Designing a minibinder against the acetyltransferase YdaF

The exposed edge of a beta sheet poses a mixed chemical problem: its backbone offers hydrogen bonds, while the side chains around it range from oily to charged. What should a binder set against such a surface? Our target is the putative ribosomal N-acetyltransferase YdaF from Micrococcales, and our binder has 91 residues. All structures and binding effects here are computed, not measured, and may be mistaken.

Target sequence: METVALITERLVLRAPTSADVEAIEAACQDPEIPRWTTVPSPYTRADAEDFVRLVEGWWADGKETVWGIFADGRLIGMIGLHDIEDHHTGGHAEIGFWVVASARGKGYILEAARAVIDWGFAELGLVRITWRAVAGNVPSARTARALGFRYEGLQRQALTSPRGRDDGWFAGLLPSDDRTPVDWPVL

Starting binder sequence: MDYRAEMPDLDDPEAYAIVEEDEEITILIVTYYYYDPGEPKETRLVARKTRPGVFVVNLAGHPDAKPEVLERIAKIVRRAAARLEEERRRR

Modelled complex:
């Protein structure tokens, strides 16, 4: 599919390009990002170059939609819909994101994720969006709860990364949900 | 609905016209090359509202939609959206 930009009150969400490689490399030096995600560690310039190239192909093939999160022209994070399933009864995708340390706690990820979720339901015909994270990733889980995701459980040793395997927390969101946050047993 | 086009700052090498109709904000980018004034390039971007304060811009076939242009478009779209919301509240 063709790339789209999402414009919010404070953010521009756009696909990263080769012009962003240096900013991506710098952002991914934060050890908390690879601790909780599948981002490689140590993160190299080649990793950033490969990522930008793959993103272009993923958009084109409709496999993933990936946006850089930009506040006042500065890259502060990444957000996307991954493992996009196209099905005649409705599609599915997984939401994933990370935010640089300096941009955390400012509501940026909630603002970005609301835009991405609404777009995914409206434009991709998704009937479900899945959130998952390494168990113990409380900031990500609080974000998912605030977005109205409903917690569905823990899956033992379900997640892989360059560091090995981890237990995973899982949650879902449906287009019919009212998105009022509900309590999660793990929070 | 017939809204007046808004022109950007003349110090900007790119000029826009903005047409606001039915939850859509059309941005016309007119690139004027200094040494070739008879051949302006027009590109149309549509910012479609998906929810209050959130807009989708399709970038298909827009080779001149650079990151810095998108940042300016975002400011224009937000200002236009705020004006439309203000007009709606007066009714």
């Amino acid at each position: 599919m063709e790339t789209v930009a999402l414009i919010t009150e404070r953010l521009v969400l756009r696909a990263p390009t080769s012009a962003d490689v240096e900013a991506i490399e710098a952002a991914c030096q934060d050890p908390e990002i690879p601790r909780w995600t599948t981002v490689p560690s140590p993160y190299t310039r080649a990793d950033a170059e490969d990522f930008v190239r793959l993103v272009e192909g993923w958009w084109a093939d409709g496999k993933e939609t990936v946006w850089g999160i930009f506040a006042d022209g500065r890259l502060i994070g990444m957000i996307g819909l991954h493992d996009i399933e196209d099905h005649h009864t409705g599609g599915h995708a997984e939401i994933g994101f990370w935010v640089v340390a300096s941009a955390r706690g400012k509501g940026y990820i909630l603002e970005a994720a609301r835009a991405v979720i609404d777009w995914g339901f409206a434009e991709l015909g998704l009937v479900r969006i899945t959130w998952r994270a390494v168990a113990g990733n409380v900031p990500s889980a609080r974000t998912a709860r605030a977005l109205g995701f409903r917690y569905e459980g823990l899956q033992r040793q379900a997640l892989t990364s360059p560091r090995g395997r981890d237990d995973g927390w899982f949650a879902g969101l449906l287009p019919s949900d009212d998105r009022t946050p509900v309590d999660w047993p793990v929070l | 609905m017939d809204y007046r086009a808004e022109m950007p700052d003349l110090d900007d090498p790119e000029a826009y016209a903005i047409v606001e109709e039915d939850e859509e904000i059309t941005i016309l980018i007119v690139t004027y090359y200094y040494y070739d004034p008879g051949e302006p390039k027009e590109t149309r971007l549509v910012a479609r509202k998906t929810r209050p304060g959130v807009f989708v811009v399709n970038l298909a076939g827009h080779p001149d939609a650079k990151p810095e242009v998108l940042e300016r478009i975002a400011k224009i779209v937000r200002r236009a959206a705020a004006r439309l919301e203000e007009e709606r509240r007066r009714r």

In the starting model, the binder's fifth strand and the loop after it pair with the target's backbone at Thr3, Ala5 and Ile7. The binder's helix lies against target Ile7, Val12 and Arg14, and its fourth strand approaches the target helix bearing Asp118 and Trp119. Each variant is made from the best design so far and compared with it.

Problem. Binder Arg48, on the fourth strand, only grazes target Glu123. True or false: with Arg48 to His, predicted binding is weaker than at the start.

Solution. False; it is predicted to bind about as well. Histidine makes no lasting target contact, so the arginine probably contributes little. We keep the starting design.

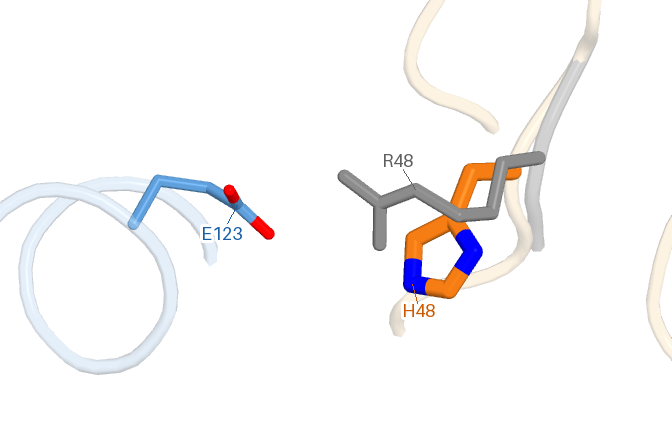
Arg48 to His near target Glu123, with the old side chain gray, the new one orange and the target blue. These views use one predicted model apiece and draw its polar contacts as dashes; some don't hold up in repeat predictions, and the text doesn't count them.

Problem. Pro67, in the binder's helix, rests against target Arg14. How would you characterise the predicted effect of Pro67 to Trp?

Solution. Neutral: modelled binding is essentially unaltered. Tryptophan rests on the same arginine, and its larger ring apparently finds nothing more to grip. Proline stays.

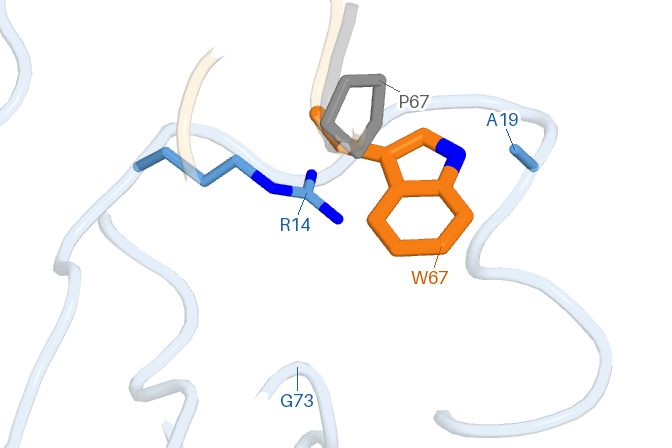
Pro67 to Trp, with target Arg14, Ala19 and Gly73.

Problem. Arg78, in the binder's helix, lies against target Ile7 and Glu9 and hydrogen bonds to the backbone of Thr8, Glu9 and Leu11. Does Arg78 to Gly hurt predicted binding?

Solution. Yes, predicted binding suffers. Glycine keeps none of these contacts, and binder Glu71 also leaves target Val12. Arginine's guanidinium group probably anchors the helix by donating hydrogen bonds to target carbonyls, so we retain it.

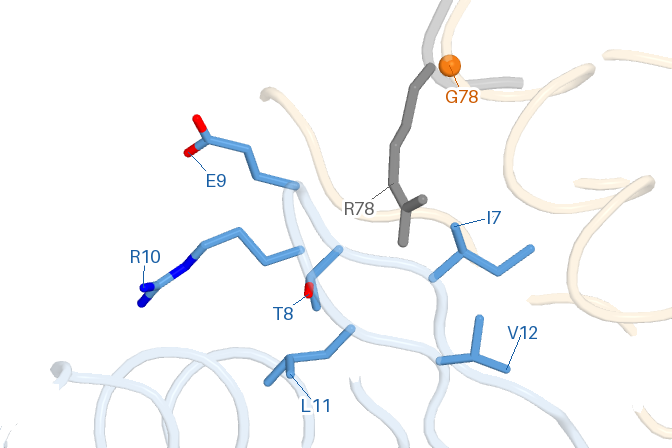
Arg78 to Gly, with target Ile7 through Val12.

Problem. Binder Val57, on the fifth strand, pairs with the backbone of target Ala5 and touches Ile7. Is the Val57 to Lys variant expected to hold on as well as before?

Solution. No, it is expected to hold on less well. Lysine merely brushes target Leu6. Backbone bonds to target Ala5 and Thr3 disappear, as does packing on Val4 and Thr8, while binder Gly53 pairs with target Glu9. The long, charged side chain seems to displace the strand. Valine stays.

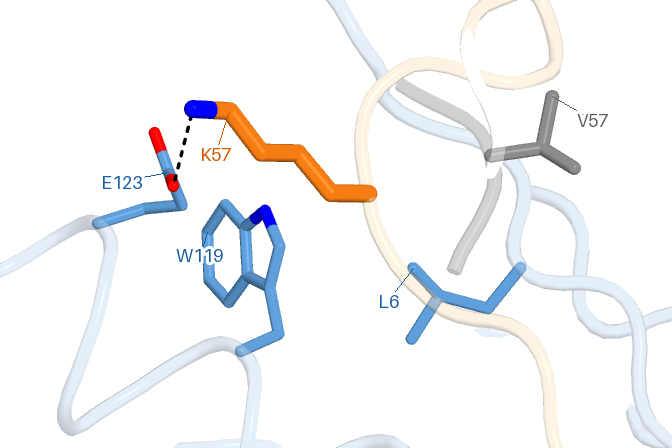
Val57 to Lys, with the old binder laid onto the new pose, near target Leu6, Trp119 and Glu123.

Problem. Binder Val56, on the fifth strand, nestles among target Val4, Leu6 and Trp119, and Ala60, in the following loop, touches target Glu2. Is Val56 to Phe with Ala60 to Leu worth pursuing for binding?

Solution. No, it is predicted to bind worse. Phe56 keeps Leu6 and Trp119 but trades Val4 for Glu123, and Leu60 still touches Glu2. Binder Leu59 loses its backbone bond to target Thr3. Added bulk may pry up this end of the pairing, though we cannot tell which mutation is responsible. We keep neither.

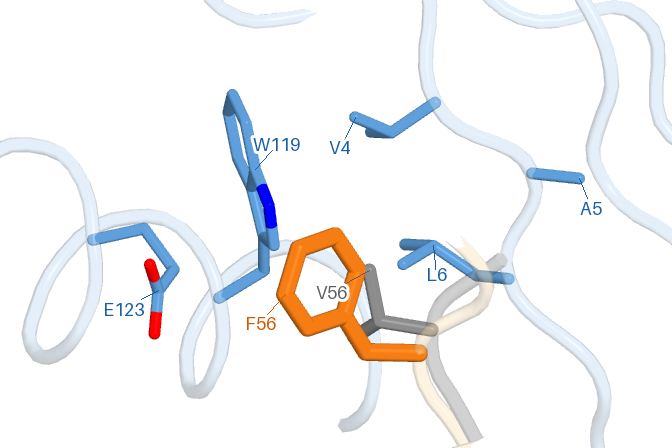
Val56 to Phe, with target Val4, Leu6, Trp119 and Glu123.

Problem. Recall that binder Ala60 touches target Glu2, while binder Arg78 bonds to the target's backbone. Is a variant with Ala60 to Tyr and Arg78 to Leu likely to gain or lose affinity?

Solution. It is predicted to lose affinity. Tyr60 still meets Glu2, and Leu78 still meets target Ile7 and Glu9, but leucine cannot supply arginine's hydrogen bonds. The bond from binder Leu59 to target Thr3 also goes, as in the other variant that enlarges residue 60. Either loss could matter, and both mutations are dropped.

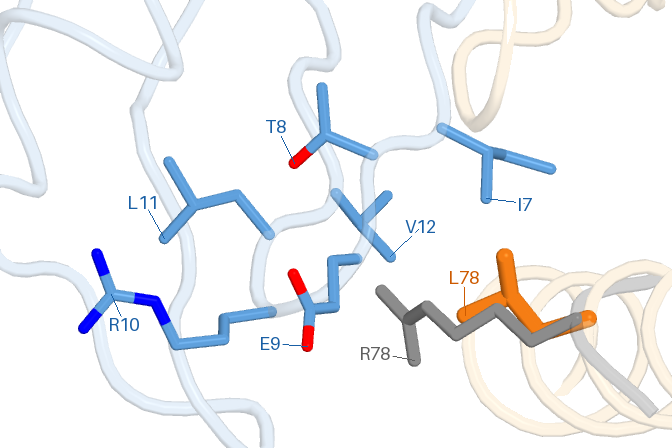
Arg78 to Leu, with target Ile7 through Val12.

Problem. Binder Thr50, on the fourth strand, has no stable contact with the target. True or false: with Thr50 to Leu, predicted binding falls below that of the best design so far.

Solution. False; it is predicted to bind better. Leucine reaches target Asp118 and Trp119, and covering the tryptophan with a nonpolar side chain is a plausible source of the gain. Binder Arg51 also no longer sits close to the like charge of target Arg179, although binder Val54 loses touch with target Thr8. We carry Leu50 forward.

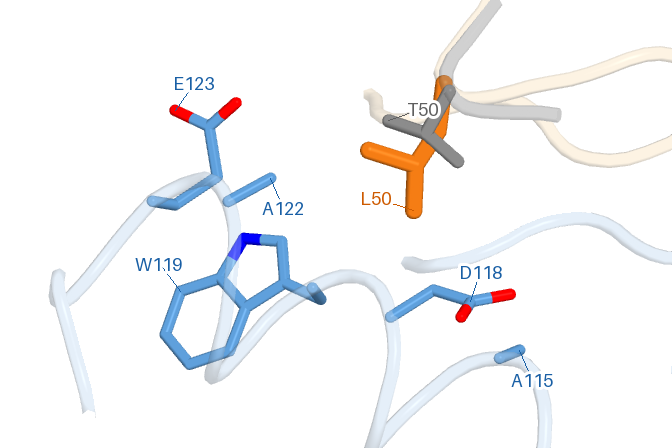
Thr50 to Leu, with target Ala115, Asp118, Trp119 and Ala122.

Problem. Binder Phe55, on the fifth strand, pairs with target Ile7 through its backbone. How would you characterise the predicted effect of Phe55 to Leu?

Solution. Unfavourable: computed binding suffers. The backbone bond survives, but binder Val77 and Arg78 stop packing against Ile7, and binder Val54 leaves target Ala115. The ring may support the binder from within, positioning other residues for contact. Phenylalanine stays.

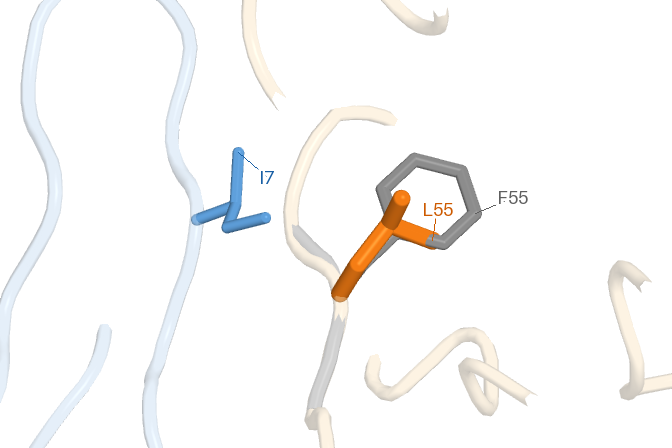
Phe55 to Leu, with target Ile7.

Problem. Binder Leu50 lies against target Asp118 and Trp119, and binder Pro67 against target Arg14. Does Leu50 to Asn with Pro67 to Asp hurt predicted binding?

Solution. Yes, it hurts binding in the model. Asn50 only skims the target helix. Asp67 forms a salt bridge with Arg14 but also approaches the negative charge of target Asp20. Lost nonpolar packing would fit the comparison of threonine with leucine at position 50, yet the aspartate may share the blame. Both mutations are dropped.

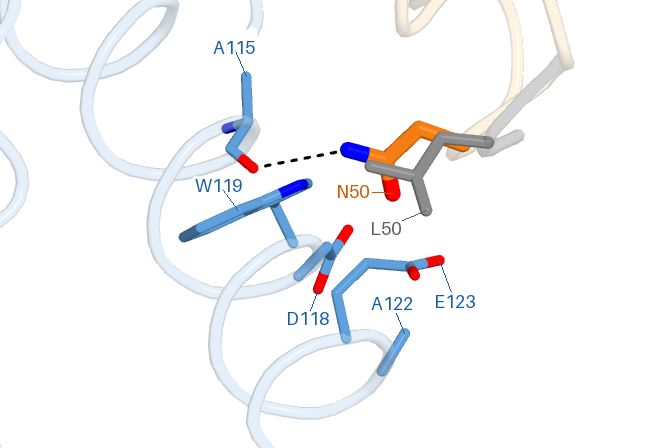
Leu50 to Asn, with target Ala115, Asp118, Trp119 and Ala122.

Problem. Glu71, in the binder's helix, touches target Val12 and Gly73 and hydrogen bonds to the Gly73 backbone. Is the Glu71 to Gln variant expected to hold on as well as before?

Solution. Yes, about as well in the prediction. Glutamine keeps the packing without the hydrogen bond, and binder Val54 regains target Thr8. The bond may be worth little, or the changes may cancel. Glutamate stays.

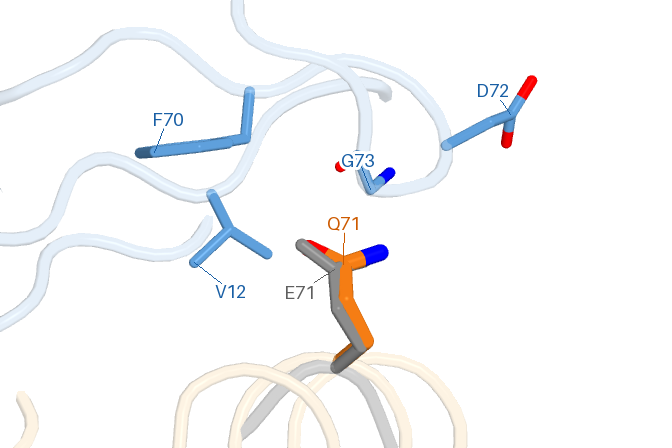
Glu71 to Gln, with target Val12, Phe70, Asp72 and Gly73.

Problem. Neither binder Leu28, on the third strand, nor Pro37, in a loop, has a lasting target contact. Is Leu28 to Ile with Pro37 to Glu worth pursuing for binding?

Solution. Yes, it is predicted to bind better. Neither new residue engages the target, so the contacts do not explain the gain. Isoleucine's preference for strands might help the fold, but we cannot credit either mutation alone. Both are carried forward.

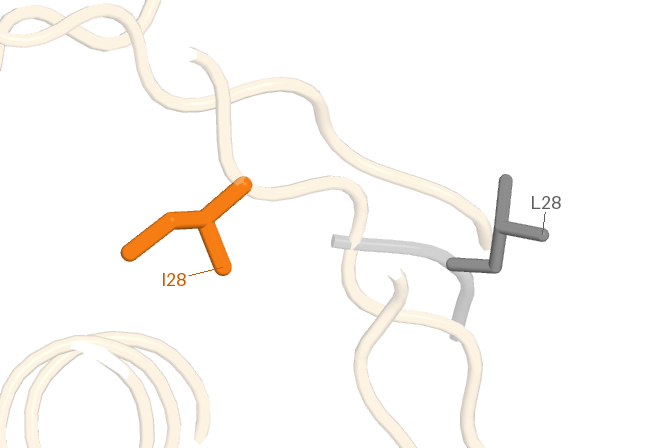
Leu28 to Ile, with the old binder laid onto the new pose and no target residue close enough to draw.

Problem. Binder Ala65 sits in the loop before the helix, without a stable target contact. Is the Ala65 to Leu variant likely to gain or lose affinity?

Solution. It is predicted to gain affinity. Leu65 does not settle on the target either, but binder Leu59 now packs against target Ala5, while binder Arg51 loses its packing against target Asp118 and keeps the salt bridge. The benefit is probably indirect, perhaps through the shape of the loop. We keep Leu65.

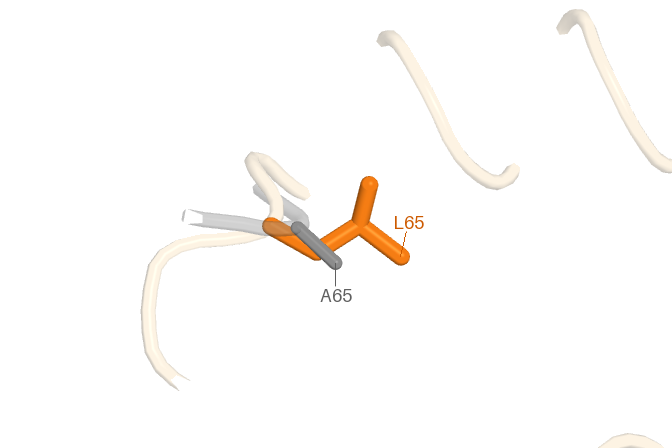
Ala65 to Leu, with no target residue close enough to draw.

Problem. Return to binder Val57, paired with target Ala5 and resting on Ile7. True or false: with Val57 to Tyr, predicted binding falls below that of the best design so far.

Solution. True, it is predicted to bind far less well. Tyrosine keeps valine's contacts, but binder Val77 comes away from Ile7. That loss alone hardly explains so large a drop; the ring may crowd the space between the binder's strand and helix. Together with the lysine result, this suggests a need for a compact nonpolar residue. Valine stays.

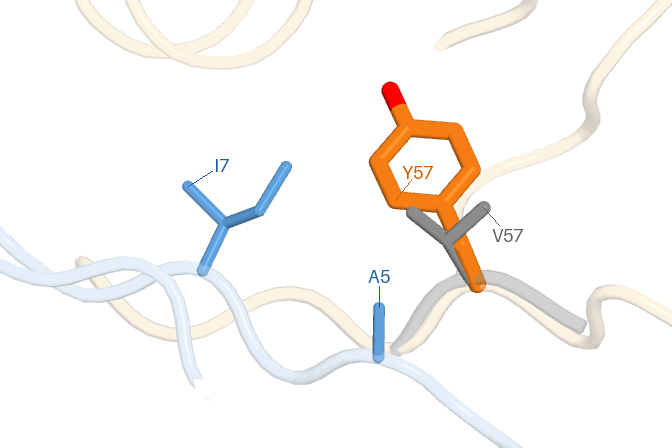
Val57 to Tyr, with target Ala5 and Ile7.

Problem. Binder Leu59, just past the fifth strand, bonds to the backbone of target Thr3 and leans on Ala5. Does Leu59 to Ala hurt predicted binding?

Solution. Yes, computed binding weakens. Alanine only grazes target Thr3 and Val4, losing both the packing and the backbone bond. The leucine side chain probably helps hold its own backbone in place, and we retain it.

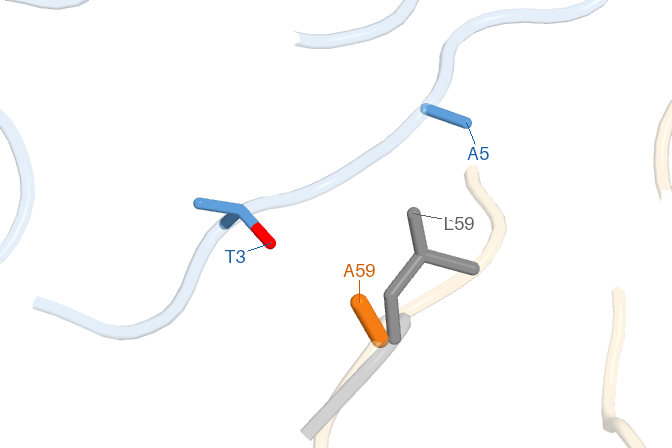
Leu59 to Ala, with target Thr3 and Ala5.

Problem. Binder Leu10 lies in a loop with no lasting target contact. Is the Leu10 to Pro variant expected to hold on as well as before?

Solution. Yes, modelled binding is about the same. Proline also stays off the target, and the loop seems to tolerate its rigidity. With nothing gained, leucine stays.

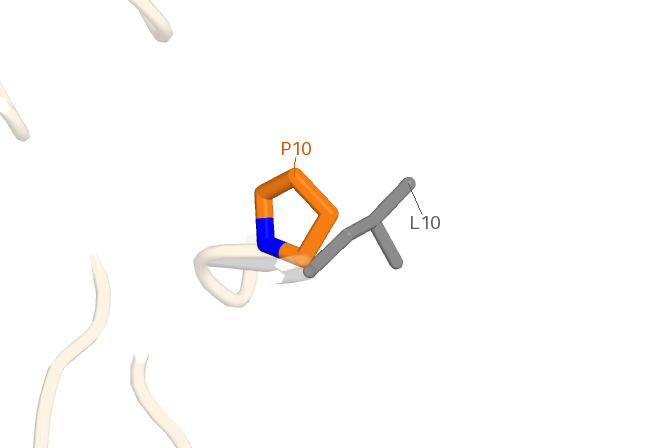
Leu10 to Pro, with no target residue close enough to draw.

Problem. Binder Tyr3, on the first strand, does not engage the target. Is the Tyr3 to Glu variant worth pursuing for binding?

Solution. Not for binding, which is predicted to be essentially unchanged. Glutamate finds no target partner. Binder Asn58 gains a hydrogen bond to target Glu2, apparently without net benefit. Tyrosine stays.

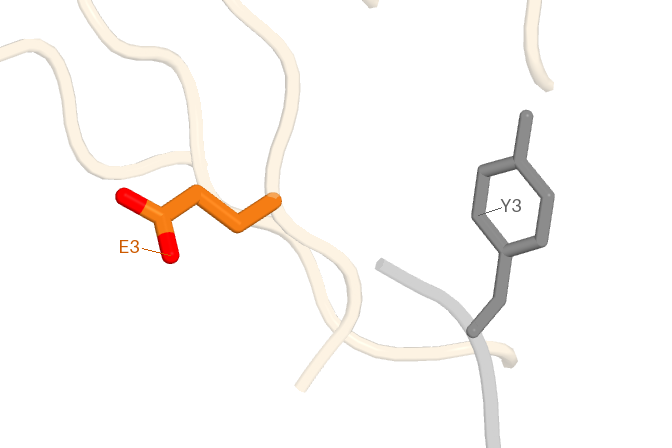
Tyr3 to Glu, with the old binder laid onto the new pose and no target residue close enough to draw.

Problem. Binder Glu21, on the second strand, has no stable target contact. Is the Glu21 to Ala variant likely to gain or lose affinity?

Solution. It is predicted to gain affinity. Alanine stays off the target, but binder Val54 regains target Thr8 and binder Asn58 bonds to target Glu2. Each of those contacts also appears in a neutral variant, so neither explains the gain alone. Removing a negative charge may help against this acidic target. We carry Ala21 forward.

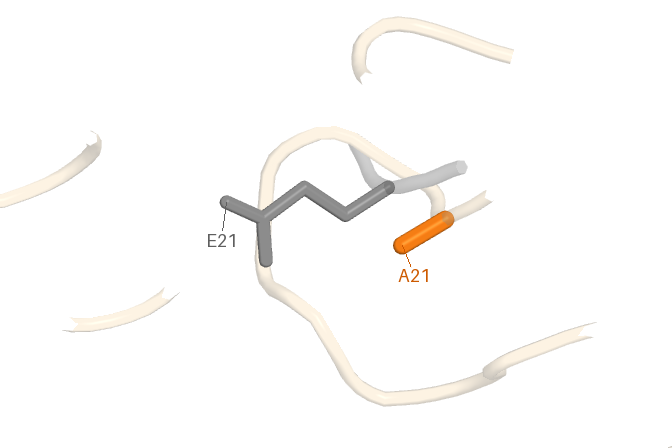
Glu21 to Ala, with the old binder laid onto the new pose and no target residue close enough to draw.

Problem. Binder Arg51, on the fourth strand, forms a salt bridge with target Asp118, and Asn58, on the fifth, hydrogen bonds to target Glu2. How would you characterise the predicted effect of Arg51 to Ala with Asn58 to Pro?

Solution. Neutral: predicted binding is about the same. Ala51 just brushes Asp118, and Pro58 skims target Thr3 and Val4, while binder Leu59 gains packing against Val4. The lost polar contacts may be dispensable, or the mutations may offset each other. We keep neither.

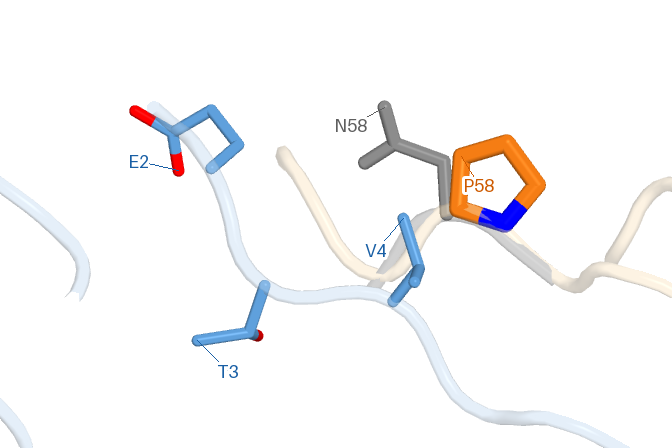
Asn58 to Pro, with target Glu2, Thr3 and Val4.

The best design overall combines Glu21 to Ala, Leu28 to Ile, Pro37 to Glu, Thr50 to Leu and Ala65 to Leu. It is predicted to bind far better than the start, and its interface is modelled with confidence.

Final binder sequence: MDYRAEMPDLDDPEAYAIVEADEEITIIIVTYYYYDEGEPKETRLVARKLRPGVFVVNLAGHPDLKPEVLERIAKIVRRAAARLEEERRRR

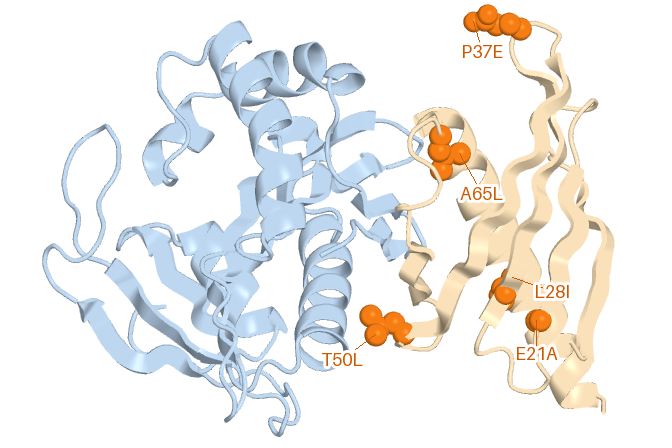
The whole final complex, with the target pale blue, the binder pale orange and side chains that differ from the start as orange spheres.

What, then, does this target want? The predictions favour a binder that pairs with the edge of its sheet, joining the backbone of binder residues 55, 57 and 59 to target Ile7, Ala5 and Thr3. They favour phenylalanine at 55, compact valine at 57 and leucine at 59, with Val56 seated among target Val4, Leu6 and Trp119. On either side, they favour a nonpolar leucine at binder position 50 against target Trp119, and an arginine at 78 to bond with the backbone around target Glu9. Binder positions 48, 67 and 71 each tolerate a substitution, and residues away from the interface, such as Ala21 and Leu65, can improve predicted binding too.

The predictions disfavour a long charged or bulky aromatic side chain at binder position 57, smaller side chains at 55 or 59, and removal of the arginine at 78. They also caution against a small polar residue at 50 and, on the evidence of paired mutations only, against added bulk at 56 and 60.